Substitutions in a nanobody against nucleoside diphosphate kinase

The target is nucleoside diphosphate kinase, which transfers phosphate from nucleoside triphosphates to diphosphates. The site is a patch of helices and loops, largely hydrophobic on one side and more polar and acidic on the other.

Target sequence: MERTFIMIKPDGVKRKMIGEIFKRFEQKGYKLESIKSLVPGVEIIRKHYKEHVNKPFYKSLEEFMTSGMVIPMVWSGINIISGARKIAGATNPNDADIGTIRGDYATEVDNNLVHTSDSPKSAEEEINTWFDVSELKSSN

Starting nanobody: QLQLVESGGGLVQAGGSMRLSCAASGSIIGKVMGWHRQAPGKQRELVAAILGTSTHYDDSVKGRFTISRDNTKNTVYLQMNSLKVEDTAVYYCARLDILYLTAQYWGQGTQVTVSS

Here is the predicted structure of the unmutated complex.
């Protein structure tokens, strides 16, 4: 079963959108495999954004992502990587359709509530960045 | 929706200076703002970006152009010195995403023409 990484970002938590975001993936029929909450340190954020660490404003992104609680999650389902991106909507909320998380609730590209993996490769890397093997075991 | 209106363009001789202004319809605090330019027959290219006190410049303008902002006036500036004919373009103010510096919003553009 294909799986993906989904994370509620600090702005999504601060806006009290945890329940609404969670509901949209659960109501689609995807299976929650793992969930946790933390205020991330700089090290995990640098690993998550490793391809961007040399970009001009990376430090400001790092400060934002370490500014409060995030909710990383692992979900599974048929074609879930593309499906979760459709549910989230376009990264730029101006381009996100009504009915998507970002289309319904976001107005700013830098405060777009949620992250979803964009490929099978990034899904596996992001899952391994945020979760230990013990946190990924399915239970009956 | 943030609206951006550029001003200050026109004709200038090579070696000259010009200052562009971009008035935003709302707060620019905490937002990446910047300038792109589009020469005839070419794609828009990033010129400069600013977030807080941090700035970024394309190599072709580094040392000649300075981006700045006034948060109380919601205005972004581009000071262009030592202008070259190659700087001739339509200059667009933009609200940019933090990672890729691609635009969420564009202004209408202002023409800058540098004559020899």
């Amino acid at each position: 079963m294909e799986r993906t990484f989904i994370m509620i970002k600090p702005d999504g938590v601060k806006r009290k959108m945890i329940g609404e975001i969670f509901k949209r993936f659960e109501q689609k029929g995807y299976k929650l495999e793992s969930i946790k909450s933390l205020v991330p340190g700089v090290e995990i954020i640098r690993k998550h954004y490793k391809e961007h660490v040399n970009k001009p404003f990376y430090k400001s992104l790092e400060e934002f992502m370490t500014s409060g609680m995030v909710i990383p999650m692992v979900w599974s389902g048929i074609n879930i990587i593309s499906g979760a991106r459709k549910i989230a909507g376009a990264t730029n909320p101006n381009d996100a359709d009504i009915g998507t998380i970002r289309g319904d609730y976001a107005t700013e590209v830098d405060n777009n509530l949620v992250h979803t993996s964009d490929s099978p490769k990034s899904a596996e890397e992001e899952i391994n960045t945020w979760f230990d093997v013990s946190e990924l075991k399915s239970s009956n | 929706q943030l609206q951006l209106v550029e001003s200050g363009g026109g004709l200038v001789q090579a070696g000259g200076s010009m200052r562009l202004s971009c008035a935003a319809s709302g707060s620019i605090i905490g937002k990446v703002m910047g300038w792109h330019r589009q020469a005839p027959g070419k794609q828009r290219e990033l010129v400069a970006a600013i977030l807080g006190t941090s700035t970024h410049y394309d190599d072709s303008v580094k040392g000649r152009f300075t981006i700045s902002r006034d948060n109380t006036k919601n205005t972004v500036y581009l000071q262009m010195n030592s202008l070259k004919v190659e700087d001739t373009a339509v200059y667009y103010c933009a609200r940019l995403d933090i990672l890729y510096l691609t635009a969420q919003y564009w202004g209408q553009g202002t023409q800058v023409t540098v004559s020899s």

Every structure and outcome here is computed, and none is measured. Numbering is sequential along each chain and follows no antibody scheme. All substitutions are in the nanobody, each mutant being made from the best so far, the working design.

At the start, nanobody V32, A49, L51, S54, I98 and L101 gather around target F57. Nanobody L99 and Y100 lie against target H52, while nanobody K31, R95, Q104 and Y105 meet the polar side, around target N92, N94 and T107 to D110.

With Y100Q+Y105A, both in CDR3, predicted binding is greatly reduced. Position 100 trades packing on target H52 for a hydrogen bond to target K55, and the small A105 loses the tyrosine's hydrogen bond and packing with target N94. The pose shifts, and nanobody I98 no longer packs against target S60 and D110.

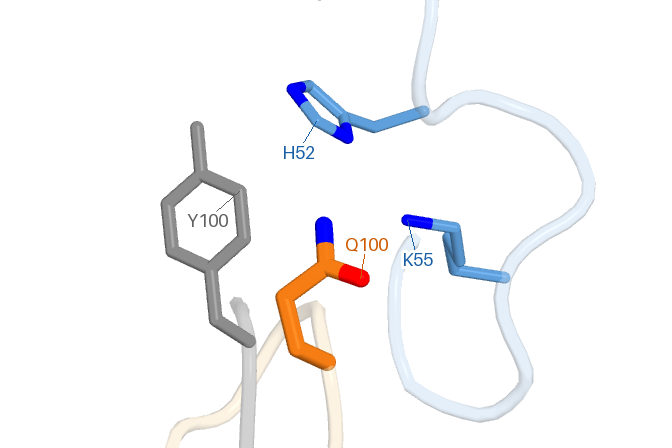
Y100Q near target H52 and K55, with the old side chain gray, the new one orange and target residues blue. In every panel, a dashed line is a polar contact in that particular model; a bond that most other predictions lack is treated as absent in the text.

A49W+R95Y+I98Y is far inferior by the score. Originally, A49 in CDR2 touches target F57, while in CDR3, R95 pairs with target E108 and D110, and I98 fits against target F57, S60, L61 and D110. The bulky rings may crowd this region, and a positive charge is gone, but the mutant cannot be placed reliably enough to tell.

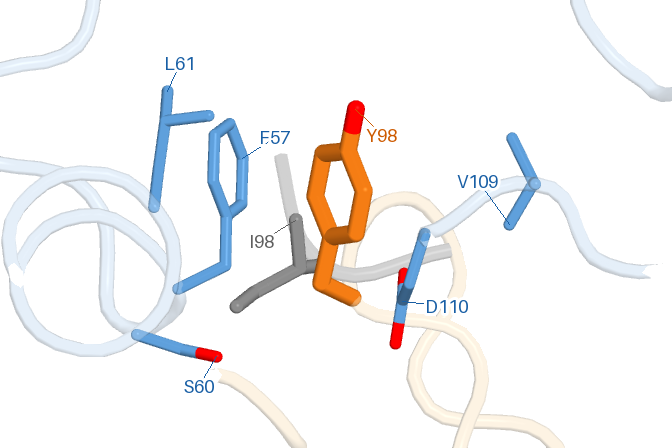
I98Y with target F57, S60, L61, V109 and D110.

For I98F+L99W+Y100D, predicted binding is reduced. W99 spreads over target Y49, H52, K55, Y58 and L61, but F98 keeps only target F57, and D100 just grazes target K55. The nanobody shifts and its R95 loses its salt bridges. The broad tryptophan contact apparently does not repay these losses.

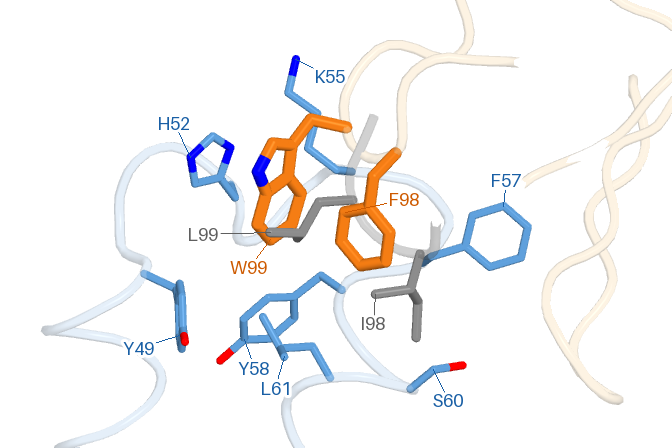
L99W and I98F among target Y49, H52, F57, Y58 and L61.

For D97G+Y100N, predicted binding is improved, and this becomes the working design. N100 hydrogen-bonds to target H52, where the tyrosine only packed. G97, like the aspartate, hardly touches target V109 and D110, though removing a negative charge near an acidic loop may help. Nanobody L99 gains contact with target Y49, while nanobody R95 loses its salt bridge to target D110. Neither substitution can be credited alone.

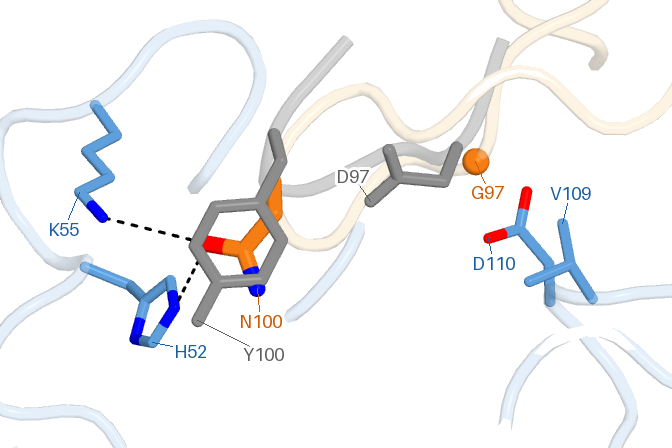
Y100N and D97G with target H52, K55, V109 and D110.

I50Y+N100S+Q104Y greatly reduces predicted binding. It replaces the asparagine bonded to target H52 and a CDR3 glutamine that nestles against target N92, E108 and V109 and hydrogen-bonds to the backbone of target T107 and V109. I50, in CDR2, only brushes target F57. Losing those polar contacts is a plausible cause, though no dependable pose emerges.

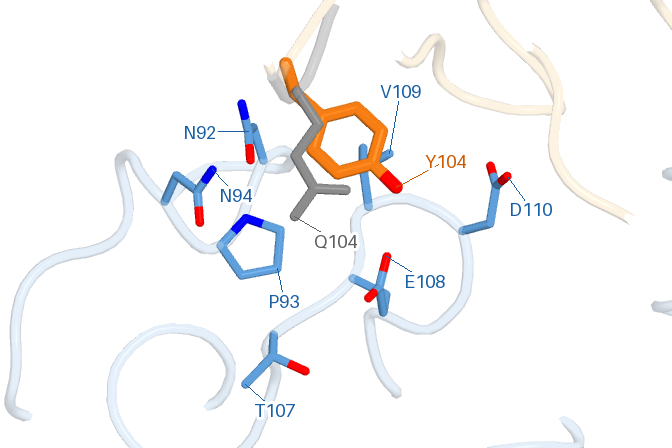
Q104Y, overlaid on the earlier design's pose, near target N92, N94, T107 and V109.

By the score, I50W+L99H is far inferior. L99 had rested against target Y49 and H52, and the more polar histidine may suit that spot poorly. Tryptophan at 50 could instead disturb the nanobody's own packing. With the mutant's placement uncertain, both remain guesses.

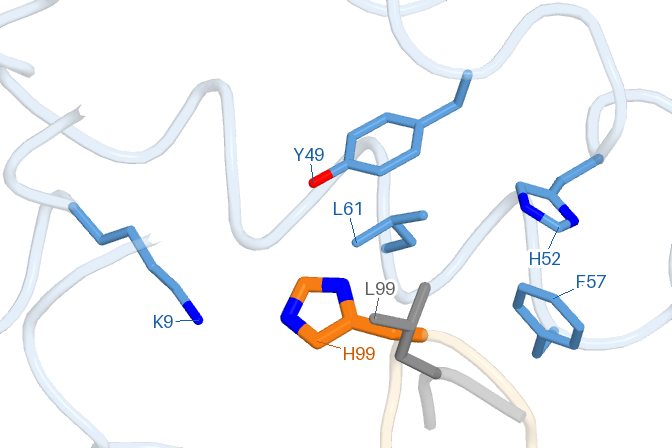
L99H with target K9, Y49, H52, F57 and L61.

With K31A+G97P, predicted binding is sharply reduced. In the working design, K31 in CDR1 only skims target E108, and G97 skims target V109 and D110, so the old contacts explain little, and the new ones cannot be modelled with confidence. Proline may restrict the CDR3 backbone, while alanine removes a positive charge facing the acidic loop.

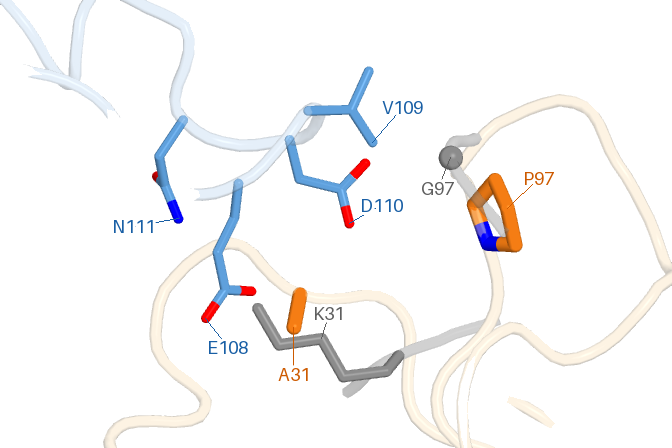
G97P and K31A beside target E108, V109, D110 and N111.

G97H+L101M+Q104T comes out far inferior by the score. H97 makes little contact and M101 still lies on target F57. The shorter T104 holds only target N92, without the glutamine's bonds to target N94, T107 and V109, and nanobody N100 loses its bond to target H52. These losses seem to outweigh gains elsewhere, including a restored salt bridge from nanobody R95 to target D110.

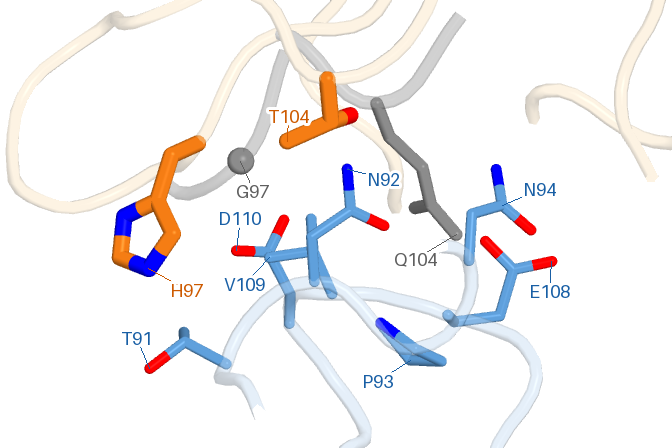
Q104T and G97H with target T91, N92, N94, V109 and D110.

L99I+Y105L reduces predicted binding. I99 sits against target H52 and L61 instead of Y49 and H52, and L105 has no lasting contact where the tyrosine's was already faint. The cost may be indirect, since nanobody N100 loses its hydrogen bond to target H52 and the backbone of nanobody Q104 loses its bond to target N94.

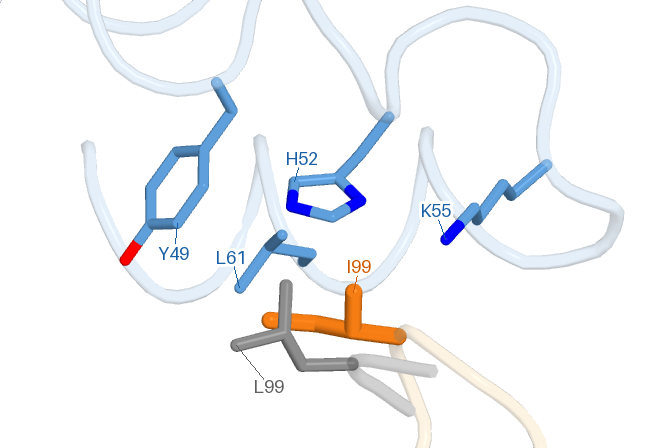
L99I near target Y49, H52, K55 and L61.

S54E+I98R+L99V is superior by the score and is carried forward as the working design. E54, in CDR2, stays against target F57 and adds a hydrogen bond to its backbone. R98 leaves target F57 but lies along target S60, L61 and F64, keeps its backbone bond to target D110, and adds a salt bridge and a further hydrogen bond to that aspartate. Arginine's long aliphatic stem and charged tip plausibly fit this boundary between hydrophobic and acidic surface. V99 touches target H52 and L61.

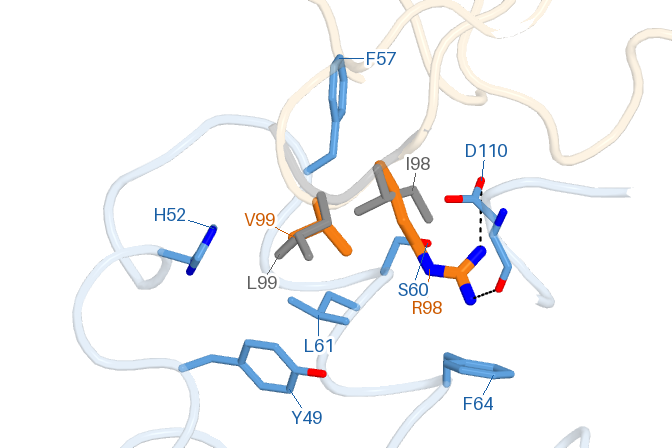
I98R and L99V with target H52, S60, L61, F64 and D110.

With G97D+N100E, predicted binding is reduced. D97 packs against target V109, and E100 still hydrogen-bonds to target H52. Nanobody R95 regains its salt bridge to target D110, but nanobody K31 loses the one it makes to target E108 in the working design. The contacts give no clear cause, though added negative charge near an acidic patch may be unfavorable.

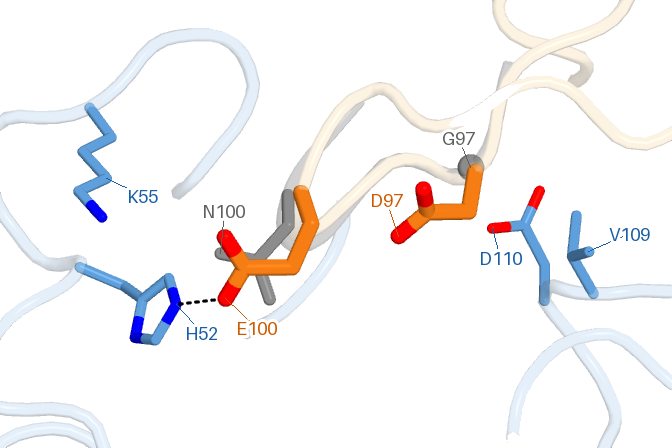
N100E and G97D near target H52, K55, V109 and D110.

H56L+R98I+N100S is far inferior by the score. L56, in CDR2, touches target P56 as the histidine did. I98 cannot form the salt bridge to target D110, S100 loses the bond to target H52, and the backbone of nanobody A103 lets go of target N92. Several polar links vanish together, so their shares of the loss are unclear.

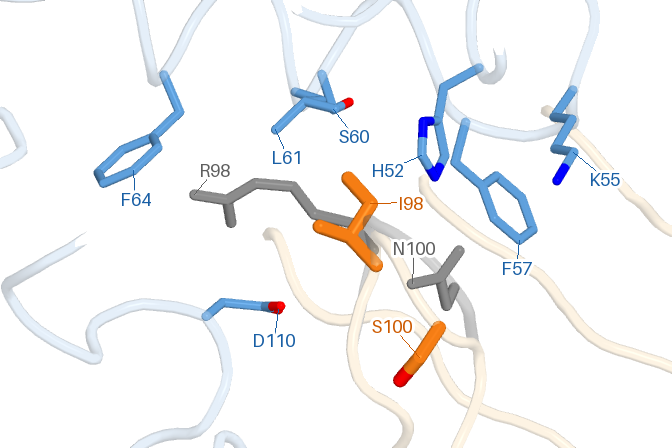
R98I and N100S with target H52, F57, S60, F64 and D110.

R98I+V99L leaves predicted binding essentially unchanged, and the working design stays. I98 gives up the salt bridge but returns to target F57 and keeps its backbone bond to target D110, while L99 meets target Y49 and H52. This mutant differs from the previous working design only by S54E, which suggests that the glutamate supplies much of the gain from S54E+I98R+L99V. It also points to H56L or N100S as the likelier trouble in the preceding mutant.

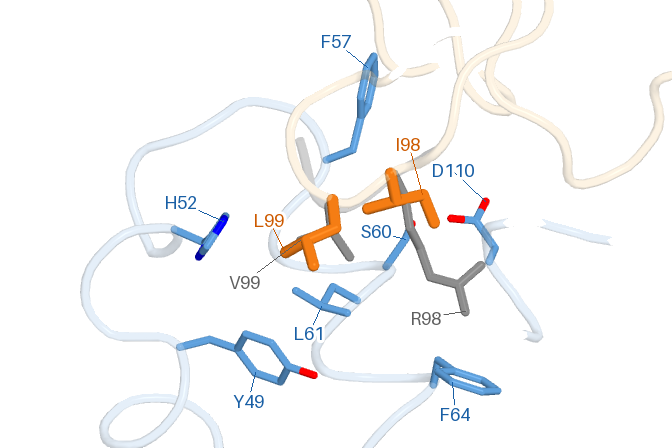
R98I and V99L among target Y49, H52, F57, L61 and D110.

For K31I+E54L+H56W, predicted binding is greatly reduced. I31 loses the salt bridge to target E108, and L54 stays on target F57 without the hydrogen bond to its backbone. W56 still touches target P56. Hydrophobic side chains seem poor replacements for these polar contacts, even with new interactions forming in CDR3.

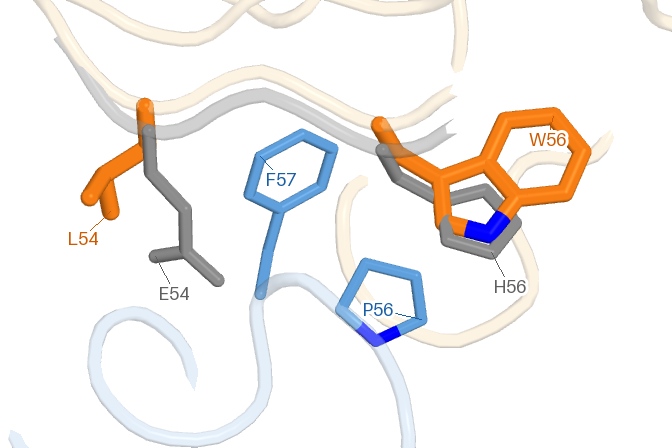
E54L and H56W beside target P56 and F57.

By the score, G97D+R98I+Q104H is far inferior. D97 touches target V109 and brings negative charge back near the acidic loop, while position 98 loses its hold on target D110, backbone bond included. H104 hydrogen-bonds to target N92 but lacks the glutamine's bonds to target N94, T107 and V109. A looser fit along the polar side is the likely explanation.

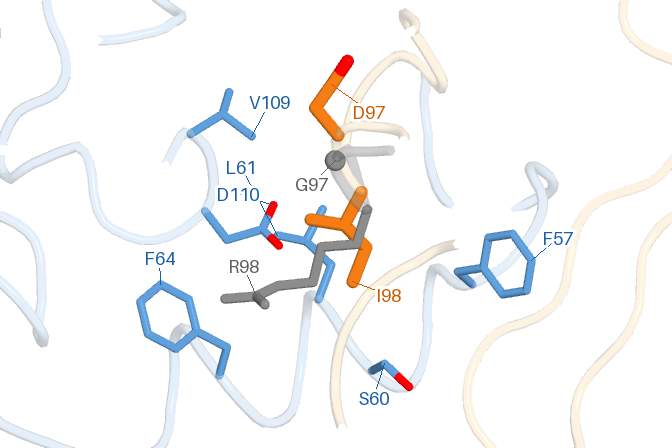
R98I and G97D with target F57, S60, L61, V109 and D110.

The best design overall is the start plus S54E+D97G+I98R+L99V+Y100N. Its predicted binding is improved over the starting nanobody's, and its interface is modelled with confidence.

Final nanobody: QLQLVESGGGLVQAGGSMRLSCAASGSIIGKVMGWHRQAPGKQRELVAAILGTETHYDDSVKGRFTISRDNTKNTVYLQMNSLKVEDTAVYYCARLGRVNLTAQYWGQGTQVTVSS

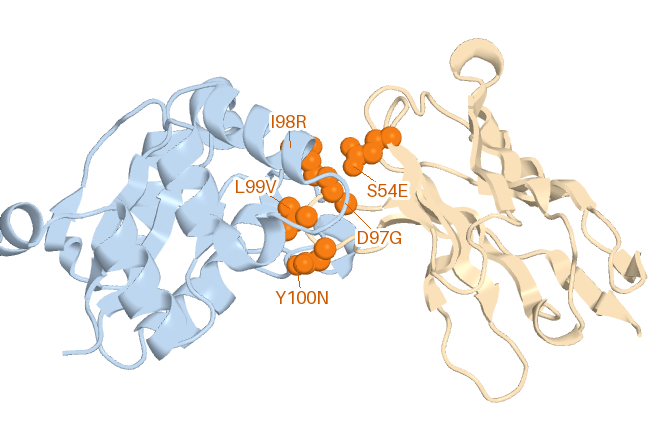
The whole final complex, with the target pale blue, the nanobody pale orange and the side chains that differ from the start as orange spheres.

On the hydrophobic side, the predictions favor enclosing target F57 with aliphatic side chains at nanobody positions 32, 49, 51 and 101, with nanobody E54 bonding to its backbone and nanobody H56 resting on target P56. Near target H52, they favor valine or leucine at nanobody position 99 and a neutral hydrogen-bonding asparagine at 100. Position 98 accepts arginine alongside V99 or isoleucine alongside L99, each packing on target L61 and keeping a backbone bond to target D110.

On the polar side, they favor nanobody Q104 reaching the backbone of target T107 and V109, positive nanobody K31 and R95 facing target E108, and glycine at nanobody position 97. They disfavor mutants that replace the nanobody's Q104 or K31, add acidic residues to CDR3, or put large aromatics at nanobody positions 49, 50, 56 or 98. Those substitutions were all tested alongside others, so the warnings are firmer for the combinations than for any single residue.